Researcher: An arginine on one helix, with a lysine a turn further along, gives this site a distinctly positive patch. The target is an SCP2 domain-containing protein from Chlorarachniophyceae, possibly just one domain of it, and the binder is an antibody Fv.

The target sequence is: MCGLFSGLKSDKIFALMQMGIKAQGEDLVKKIKAVFRFDITKKGKTVKYWLVDLKNGSGKIEEAKKTTKAQCTIKISDRNFAKLMKGTLNPMTAFTTGAVKVTGNVMLAMKLQKLTKLVKQAAPMSKL

The starting design is: VH: EVQLVESGGGLVKPGGSLKLSCAASGFTFSDYSMSWVRQTPEKRLEWVAMISYVGNPTYYPDSVKGRFTISRDNAKNTLYLQMSSLRSEDTAMYYCARRGREGSYDYWGQGTLVTVSS VL: DIQMTQSPASQSASLGESVTITCLASQTIDDDLAWYQQKPGKSPQLLIYAASELEDGVPSRFSGSGSGTKFSFKISSLQAEDFVSYYCQQYTGIRATFGGGTKLEIK

The predicted pose of the binder on its target:
Amino acid sequence: MCGLFSGLKSDKIFALMQMGIKAQGEDLVKKIKAVFRFDITKKGKTVKYWLVDLKNGSGKIEEAKKTTKAQCTIKISDRNFAKLMKGTLNPMTAFTTGAVKVTGNVMLAMKLQKLTKLVKQAAPMSKL
Amino acid sequence: EVQLVESGGGLVKPGGSLKLSCAASGFTFSDYSMSWVRQTPEKRLEWVAMISYVGNPTYYPDSVKGRFTISRDNAKNTLYLQMSSLRSEDTAMYYCARRGREGSYDYWGQGTLVTVSS
Amino acid sequence: DIQMTQSPASQSASLGESVTITCLASQTIDDDLAWYQQKPGKSPQLLIYAASELEDGVPSRFSGSGSGTKFSFKISSLQAEDFVSYYCQQYTGIRATFGGGTKLEIK
Repeated sequence: MCGLFSGLKSDKIFALMQMGIKAQGEDLVKKIKAVFRFDITKKGKTVKYWLVDLKNGSGKIEEAKKTTKAQCTIKISDRNFAKLMKGTLNPMTAFTTGAVKVTGNVMLAMKLQKLTKLVKQAAPMSKL
Repeated sequence: EVQLVESGGGLVKPGGSLKLSCAASGFTFSDYSMSWVRQTPEKRLEWVAMISYVGNPTYYPDSVKGRFTISRDNAKNTLYLQMSSLRSEDTAMYYCARRGREGSYDYWGQGTLVTVSS
Repeated sequence: DIQMTQSPASQSASLGESVTITCLASQTIDDDLAWYQQKPGKSPQLLIYAASELEDGVPSRFSGSGSGTKFSFKISSLQAEDFVSYYCQQYTGIRATFGGGTKLEIK
């Protein structure tokens, strides 16, 4: 289904994070030291995977596959990912209700709040 | 296919207790947070308990807090509702409902009737 | 808790007509609103989530709109099976709350 999901809200958000990593990636790698995979869902099915590598080099964000390994895997809907990054969805509420499913090292997921700063600095989330 | 089947309802006197069960199949039960929702004789829908997919934490409205306990056994794919100190206003059809990834209740069981009467 | 005010409580209509049901939230719920259909003797069934997204398998004559505090649900070209009950529900947090329901009756 390549290209059919190019209109996902998460696509724009990951693009903003890619830009932010070019400017701040070395600092984020130092602070986070972890590899994440995001499994973006729509209507209950995973439609896109993203690798967020903040462990190696100066950091990297790229499209991934289901087989891509990570220390922490985060499954979340496209809609709720955007809300989480805008700050209109509380992370603890999302975890408790199952809006976000965290697999692997759950303590690393707490470090992801540092990524919301990159997105907020780049563009207002109201465009989503 | 996703199925949720409630059981354990019945007639009970005020002050009594009942334990409801909900058998889940057709999905990975341990991936989803679950709720109990009841429907009164006046057809009003009321959320009465939620449990996270990891089994903790649990949440209740004030109307049932301290009297109802939601629990789950992920090995048995079963959700429970322990009800105690039952009152006439607890009379309702009790539904087991799955909280989907989007946040709404995407699947419901058929319900089990609880009648609290003298 | 967030109160959901659903109107009307009942509505009469004829086959082929359109109807609109409204829900008002006591505070903003963003677009965290669902619409359920309930046939007599059956459990609720999800029709619409996120205010406007149709659940898979739901006919296109059903639609929803709104955000913040005011939401609408519309059925176009009413069919016989549509004359049942409908409920809105907010799910913006843990504590779900429901509208009072609308019974749709054939004229």

With each chain numbered sequentially, how do they meet?

Modeller: The complexes are modelled, so every structure and binding outcome here is a prediction, not a measurement. That arginine and lysine, target R79 and K83, face the aspartates of CDR-L1, and heavy-chain E102 also pairs with R79. CDR-H1 and CDR-H2 cover the target's stretch from F95 to K101.

Researcher: What does light-chain Y91Q do?

Modeller: It is predicted to improve binding and becomes the incumbent. The CDR-L3 tyrosine only grazes target R79, and glutamine makes no lasting contact. Heavy-chain D31, S52 and Y53 gain hydrogen bonds involving the backbone of target K101, T96 and F95, though D31 loses its salt bridge and some packing goes. The smaller residue may let the heavy chain settle differently.

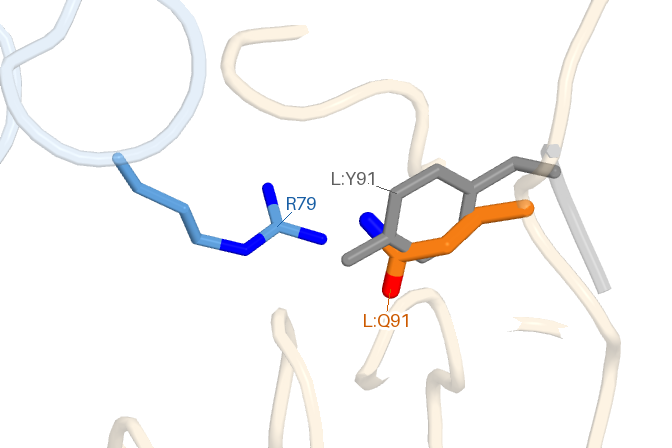
Light-chain Y91Q is shown near target R79, with the old side chain gray, the new one orange and target residues blue. The close-ups each come from a single predicted structure, whose polar contacts are dashed; the description keeps to bonds found in a majority of the models.

Researcher: And heavy-chain Y53W+R101M?

Modeller: Predicted affinity rises, so both are carried forward. In CDR-H2, tryptophan keeps the tyrosine's hydrogen bond to the target's F95 backbone and lies against F95, G98 and K101. In CDR-H3, the arginine rests on target K43, whereas methionine meets K75 and I76 and forms a backbone hydrogen bond to N80. An uncharged chain plausibly suits these lysine-rich surroundings, but either mutation could supply the gain.

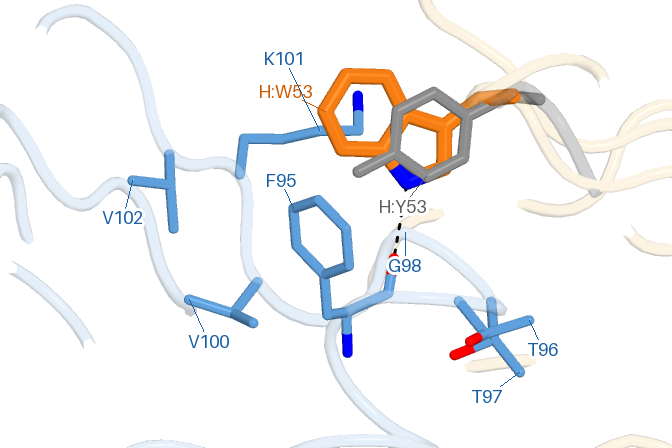
Heavy-chain Y53W is shown with target F95 to G98 and V100 to V102.

Researcher: What about light-chain D31Y?

Modeller: The modelled interaction gets weaker. This CDR-L1 aspartate forms salt bridges with target R79 and K83, and tyrosine holds on to neither. Light-chain I94 picks up contact with target T93 and T97, apparently too little to replace the charge pairing.

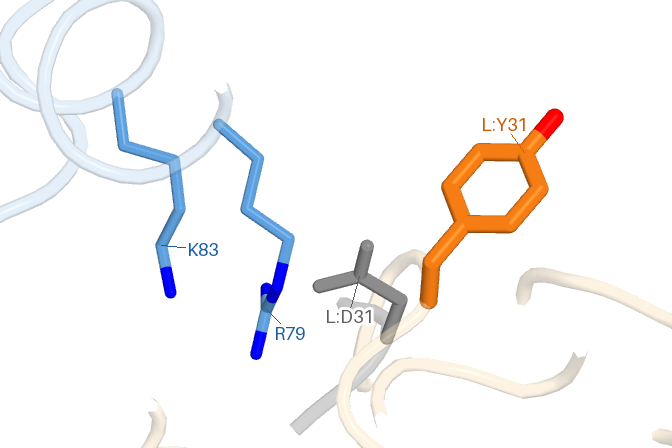
Light-chain D31Y is shown with target R79 and K83.

Researcher: How does light-chain D32Y, next door, fare?

Modeller: It is expected to be a weaker binder. Tyrosine lies along target R79 and K83 and hydrogen-bonds to N80, but the aspartate's salt bridges to both basic residues are gone. Even with light-chain D30 and D56 gaining salt bridges, the patch seems to prefer a carboxylate here.

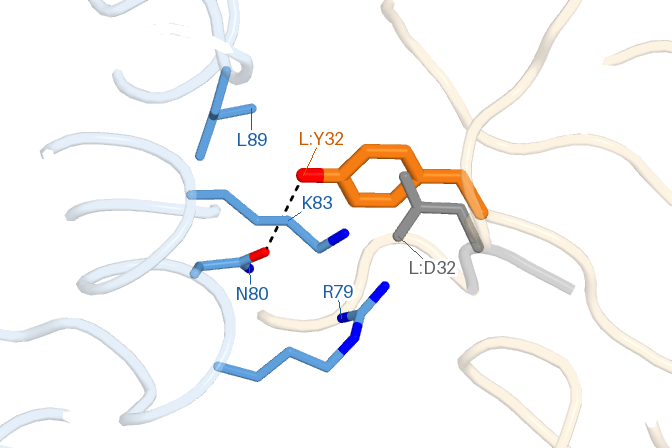
Light-chain D32Y is shown with target R79, N80, K83 and L89.

Researcher: What happens with heavy-chain Y32W?

Modeller: Predicted affinity stays about level, and the incumbent stands. The CDR-H1 tyrosine has no stable contact, and the larger ring only brushes target K101. Heavy-chain M101 also reaches that lysine, without evident benefit.

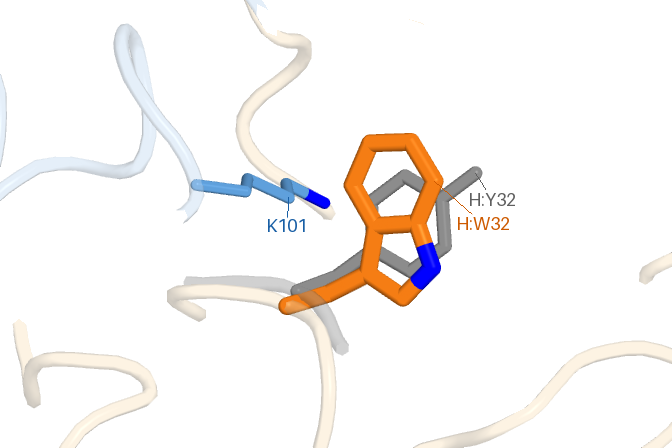
Heavy-chain Y32W is shown beside target K101.

Researcher: And light-chain A50M+G93Y?

Modeller: The pair is computed to be strongly unfavorable. Methionine in CDR-L2 contacts target R79, as alanine does. Tyrosine in CDR-L3 goes well beyond glycine's faint contacts, meeting target L89 and T93 and hydrogen-bonding to the T88 backbone. However, heavy-chain Y59 leaves target T96, and E102 loses its backbone hydrogen bond to R79. The added bulk may shift the whole interface.

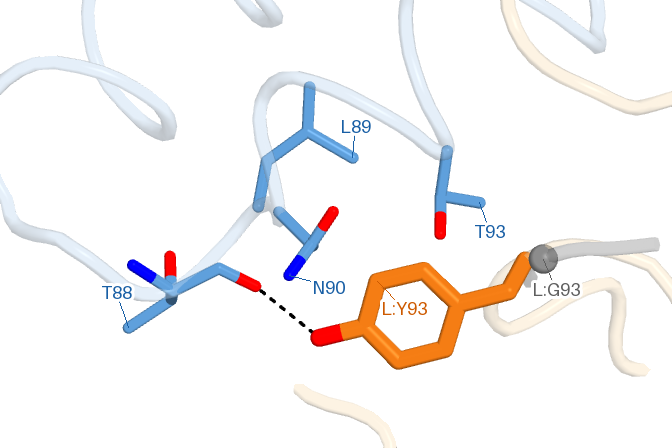
Light-chain G93Y is shown with target T88, L89, N90 and T93.

Researcher: What comes of heavy-chain S33K+W53T?

Modeller: Predicted affinity falls sharply, and the variant cannot be placed reliably on the target. In the incumbent, S33 of CDR-H1 hydrogen-bonds to the backbone of target T96 and T97, while W53 covers F95, G98 and K101. Lysine is probably too long for the first role and threonine too small for the second.

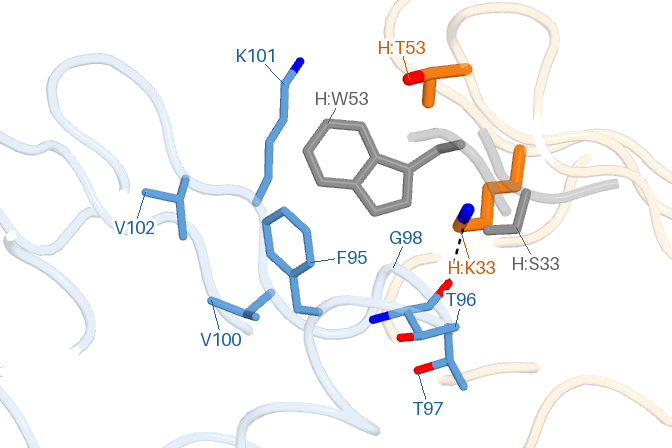
Heavy-chain S33K+W53T is shown with target F95 to G98 and V100 to V102.

Researcher: Suppose heavy-chain Y59V+R99I comes with light-chain D31G?

Modeller: That is predicted to impair binding severely. Valine loses the CDR-H2 tyrosine's contact with target T96, and isoleucine in CDR-H3 hardly reaches T97, where arginine rests. Glycine offers R79 a backbone hydrogen bond but gives up the salt bridges to R79 and K83. The losses cannot be separated, though removing that charge echoes light-chain D31Y.

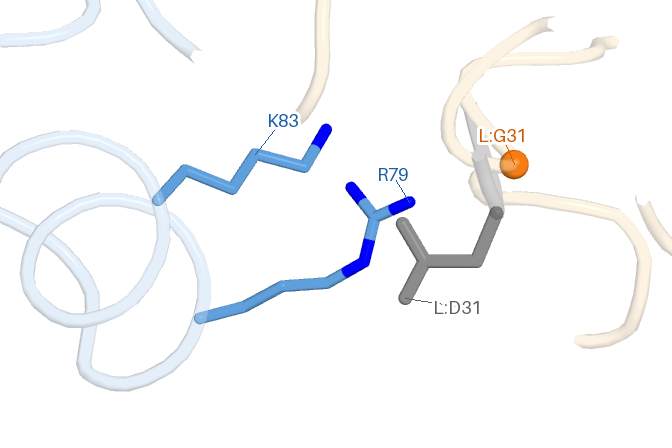
Light-chain D31G is shown with target R79 and K83.

Researcher: How about heavy-chain S52D with light-chain D32P+E53A?

Modeller: The modelled interaction gets much weaker, with no trustworthy binding arrangement. In the incumbent, S52 of CDR-H2 hydrogen-bonds to the target's T96 backbone, and aspartate would be a poor donor there. Proline removes the charge that pairs with R79 and K83, while E53 of CDR-L2 only skims K43. The first two are the likelier causes.

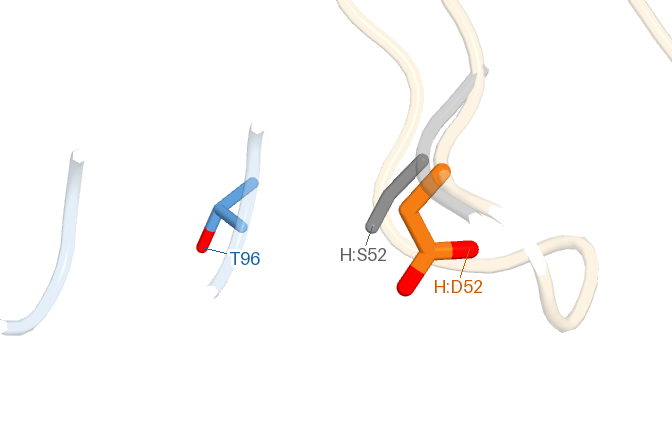
Heavy-chain S52D is shown near target T96, with the variant laid onto the earlier design's pose.

Researcher: And light-chain D31E+D32I+Y49W?

Modeller: This is expected to be a far weaker binder, and its placement is too uncertain to read new contacts. Both aspartates normally pair with target R79 and K83. Glutamate keeps one charge on a longer arm, while isoleucine removes the other. Framework Y49 only just meets target K43. Disruption of the acidic pair is plausible, but glutamate alone is untested.

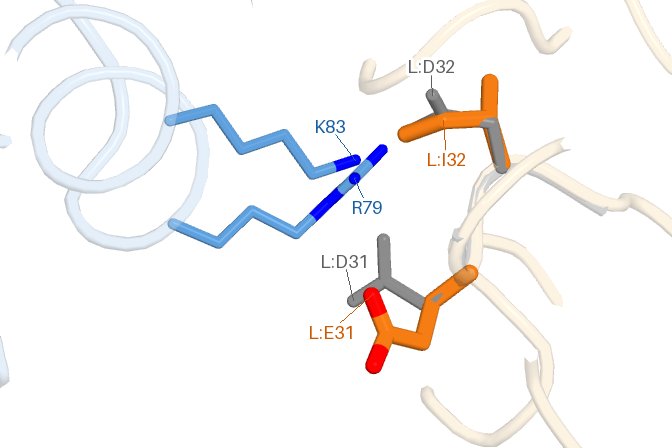
Light-chain D31E+D32I is shown with target R79 and K83, with the variant laid onto the earlier design's pose.

Researcher: What does heavy-chain R99L do?

Modeller: It is computed to be roughly neutral and is not kept. Arginine leans on target T97, and leucine touches it more lightly. The positive charge appears dispensable here.

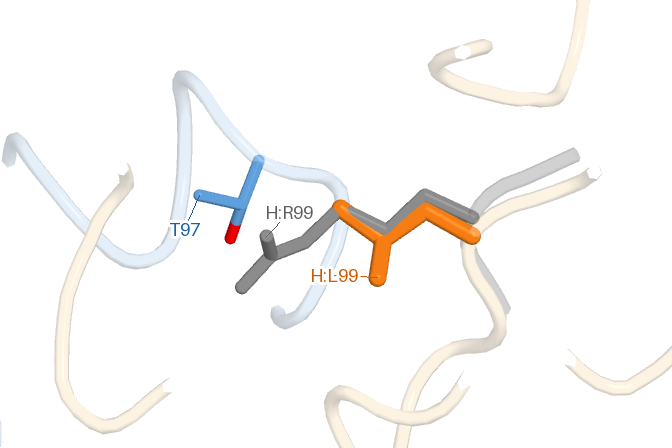
Heavy-chain R99L is shown beside target T97.

Researcher: What about heavy-chain M50T+V54R, both in CDR-H2?

Modeller: Predicted affinity falls. Threonine loses methionine's marginal contact with target T96, while arginine stays against F95, as valine does. Heavy-chain D31 regains its salt bridge to target K101, but W53 leaves G98 and Y59 leaves T96. The loop may sit less snugly, through either mutation.

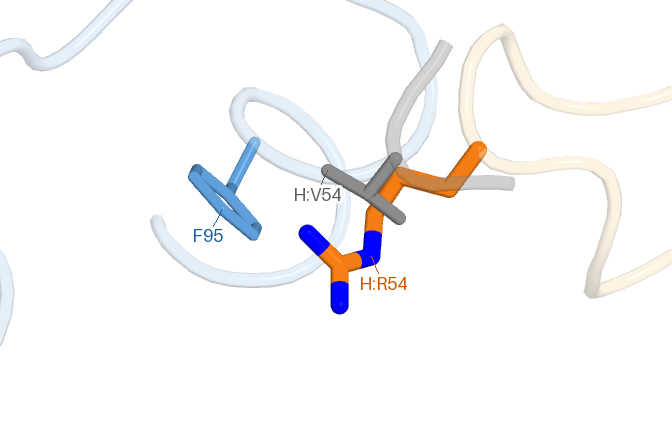
Heavy-chain V54R is shown beside target F95.

Researcher: And heavy-chain Y32W+R99L+G100D?

Modeller: The combination is predicted to improve binding and becomes the incumbent. Tryptophan again brushes target K101, leucine takes over arginine's place against T97, and position 100 of CDR-H3 makes no lasting contact as glycine or aspartate. Heavy-chain M50 gains contact with T97, and M101 with target A99 and K101. Since Y32W and R99L are each neutral alone, the gain may come from G100D or from the mutations cooperating. A more negative loop could suit this basic surface, but that is an inference.

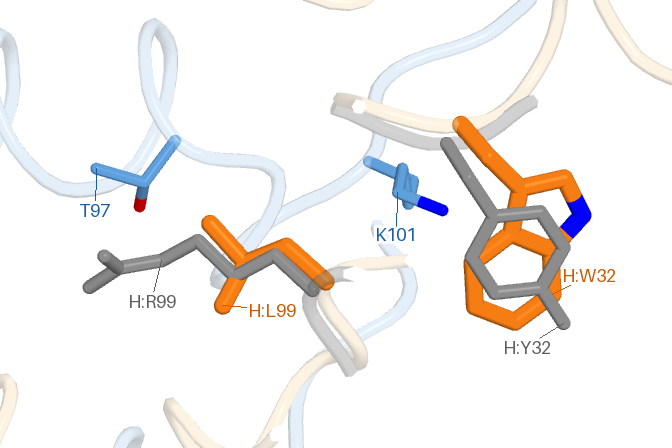
Heavy-chain R99L and Y32W are shown with target T97 and K101.

Researcher: Where does heavy-chain W53G+M101D lead?

Modeller: To a weaker modelled interaction. Glycine loses all of tryptophan's contacts, and neighboring S52 and V54 let go of target T96 and F95. Aspartate keeps the backbone hydrogen bond to N80 and adds a bond to T41, but abandons methionine's packing against K75, I76, A99 and K101. Negative charge here does not seem to make up for the lost surface.

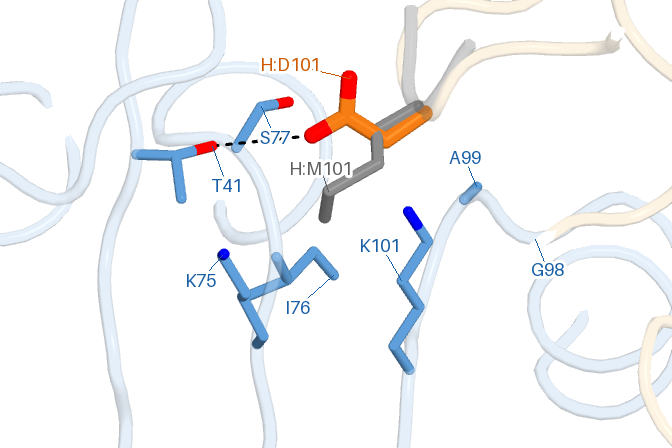
Heavy-chain M101D is shown with target T41, K75, I76, S77, G98, A99 and K101.

Researcher: What of heavy-chain Y59R with light-chain A50D+D56Y?

Modeller: The set is computed to be highly unfavorable. Aspartate adds a salt bridge to alanine's contact with target R79, but arginine loses the tyrosine's hold on T96, and light-chain Y56 drops slight contacts with K43 and K45. Heavy-chain E102 also loses its backbone hydrogen bond to R79. The new salt bridge does not rescue the set, and its own effect is unknown.

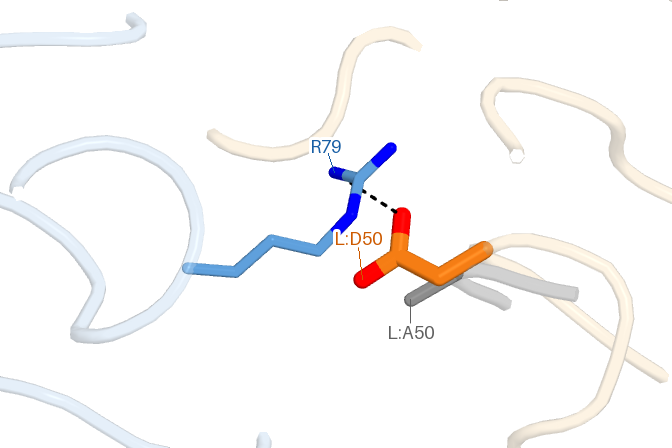
Light-chain A50D is shown beside target R79.

Researcher: And light-chain D56Q?

Modeller: Predicted affinity hardly moves, so the incumbent stays. This CDR-L2 aspartate only skirts target K43 and K45, and glutamine makes no steady contact. Charge at this edge seems to matter little.

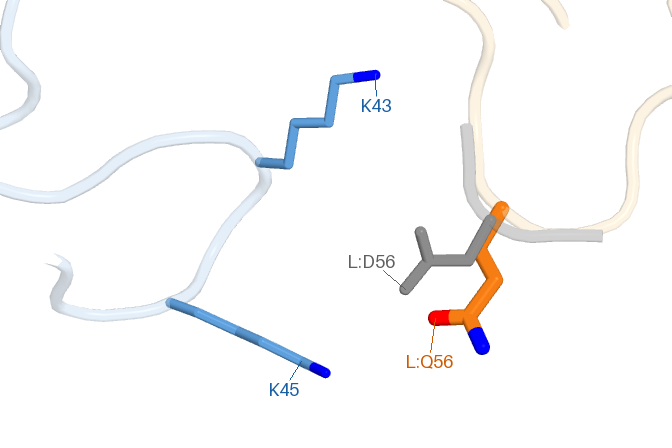
Light-chain D56Q is shown with target K43 and K45.

Researcher: What happens with heavy-chain W53R+M101R?

Modeller: It is predicted to impair binding greatly. R53 scarcely reaches target F95 and K101, and S52 loses its hold on T96. Heavy-chain R101 keeps the bond to N80 and adds one to the G98 backbone, but sheds methionine's packing and brings positive charge close to target K101. Lost packing and repulsion probably both contribute.

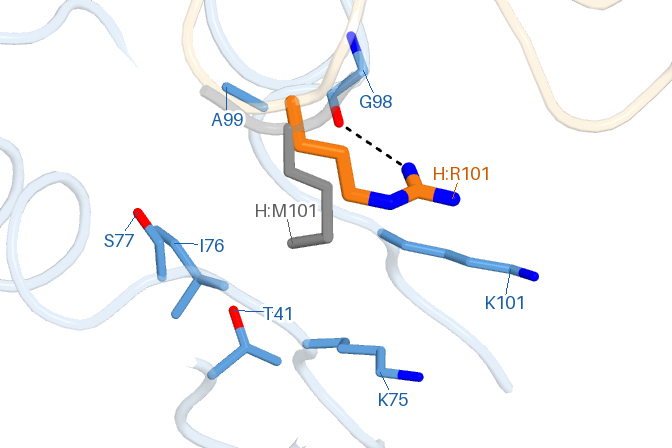
Heavy-chain M101R is shown with target T41, K75, I76, S77, G98, A99 and K101.

Researcher: Which design comes out best overall?

Modeller: The one carrying light-chain Y91Q and heavy-chain Y32W+Y53W+R99L+G100D+R101M. It is expected to be a far stronger binder than the start, and its interface is modelled with confidence.

Its sequence is: VH: EVQLVESGGGLVKPGGSLKLSCAASGFTFSDWSMSWVRQTPEKRLEWVAMISWVGNPTYYPDSVKGRFTISRDNAKNTLYLQMSSLRSEDTAMYYCARLDMEGSYDYWGQGTLVTVSS VL: DIQMTQSPASQSASLGESVTITCLASQTIDDDLAWYQQKPGKSPQLLIYAASELEDGVPSRFSGSGSGTKFSFKISSLQAEDFVSYYCQQQTGIRATFGGGTKLEIK

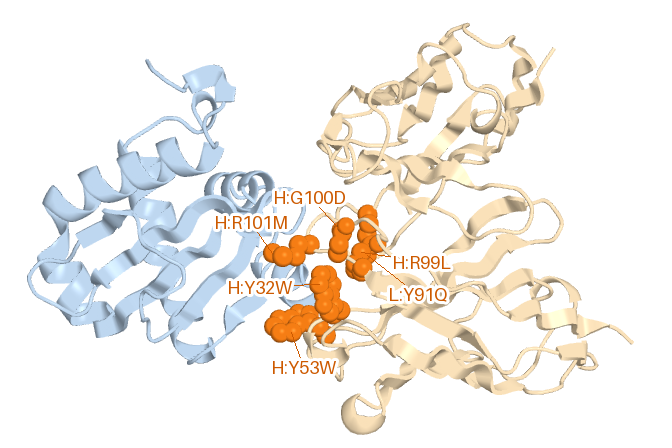
The final complex is shown with the target pale blue, the binder pale orange and side chains that differ from the start as orange spheres.

Researcher: So what does this target want from a binder?

Modeller: The predictions favor acidic side chains facing target R79 and K83. The clearest case is for the aspartates at light-chain 31 and 32, with heavy-chain E102 also pairing with R79.

Along target F95 to K101, they favor small hydrogen-bond donors at heavy-chain 33 and 52, a large aromatic at 53 and tyrosine at 59 against T96. An uncharged methionine at heavy-chain 101 spans target K75, I76, A99 and K101. These preferences rest mostly on combined mutations, so they are less certain. Light-chain 91 does better as glutamine than tyrosine, while light-chain 56 and heavy-chain 99 tolerate losing their charge.

The predictions argue against trading the central salt bridges for aromatic contact, shrinking heavy-chain 53, putting positive charge near target K101, and adding contacts at the expense of those already holding T96 and R79.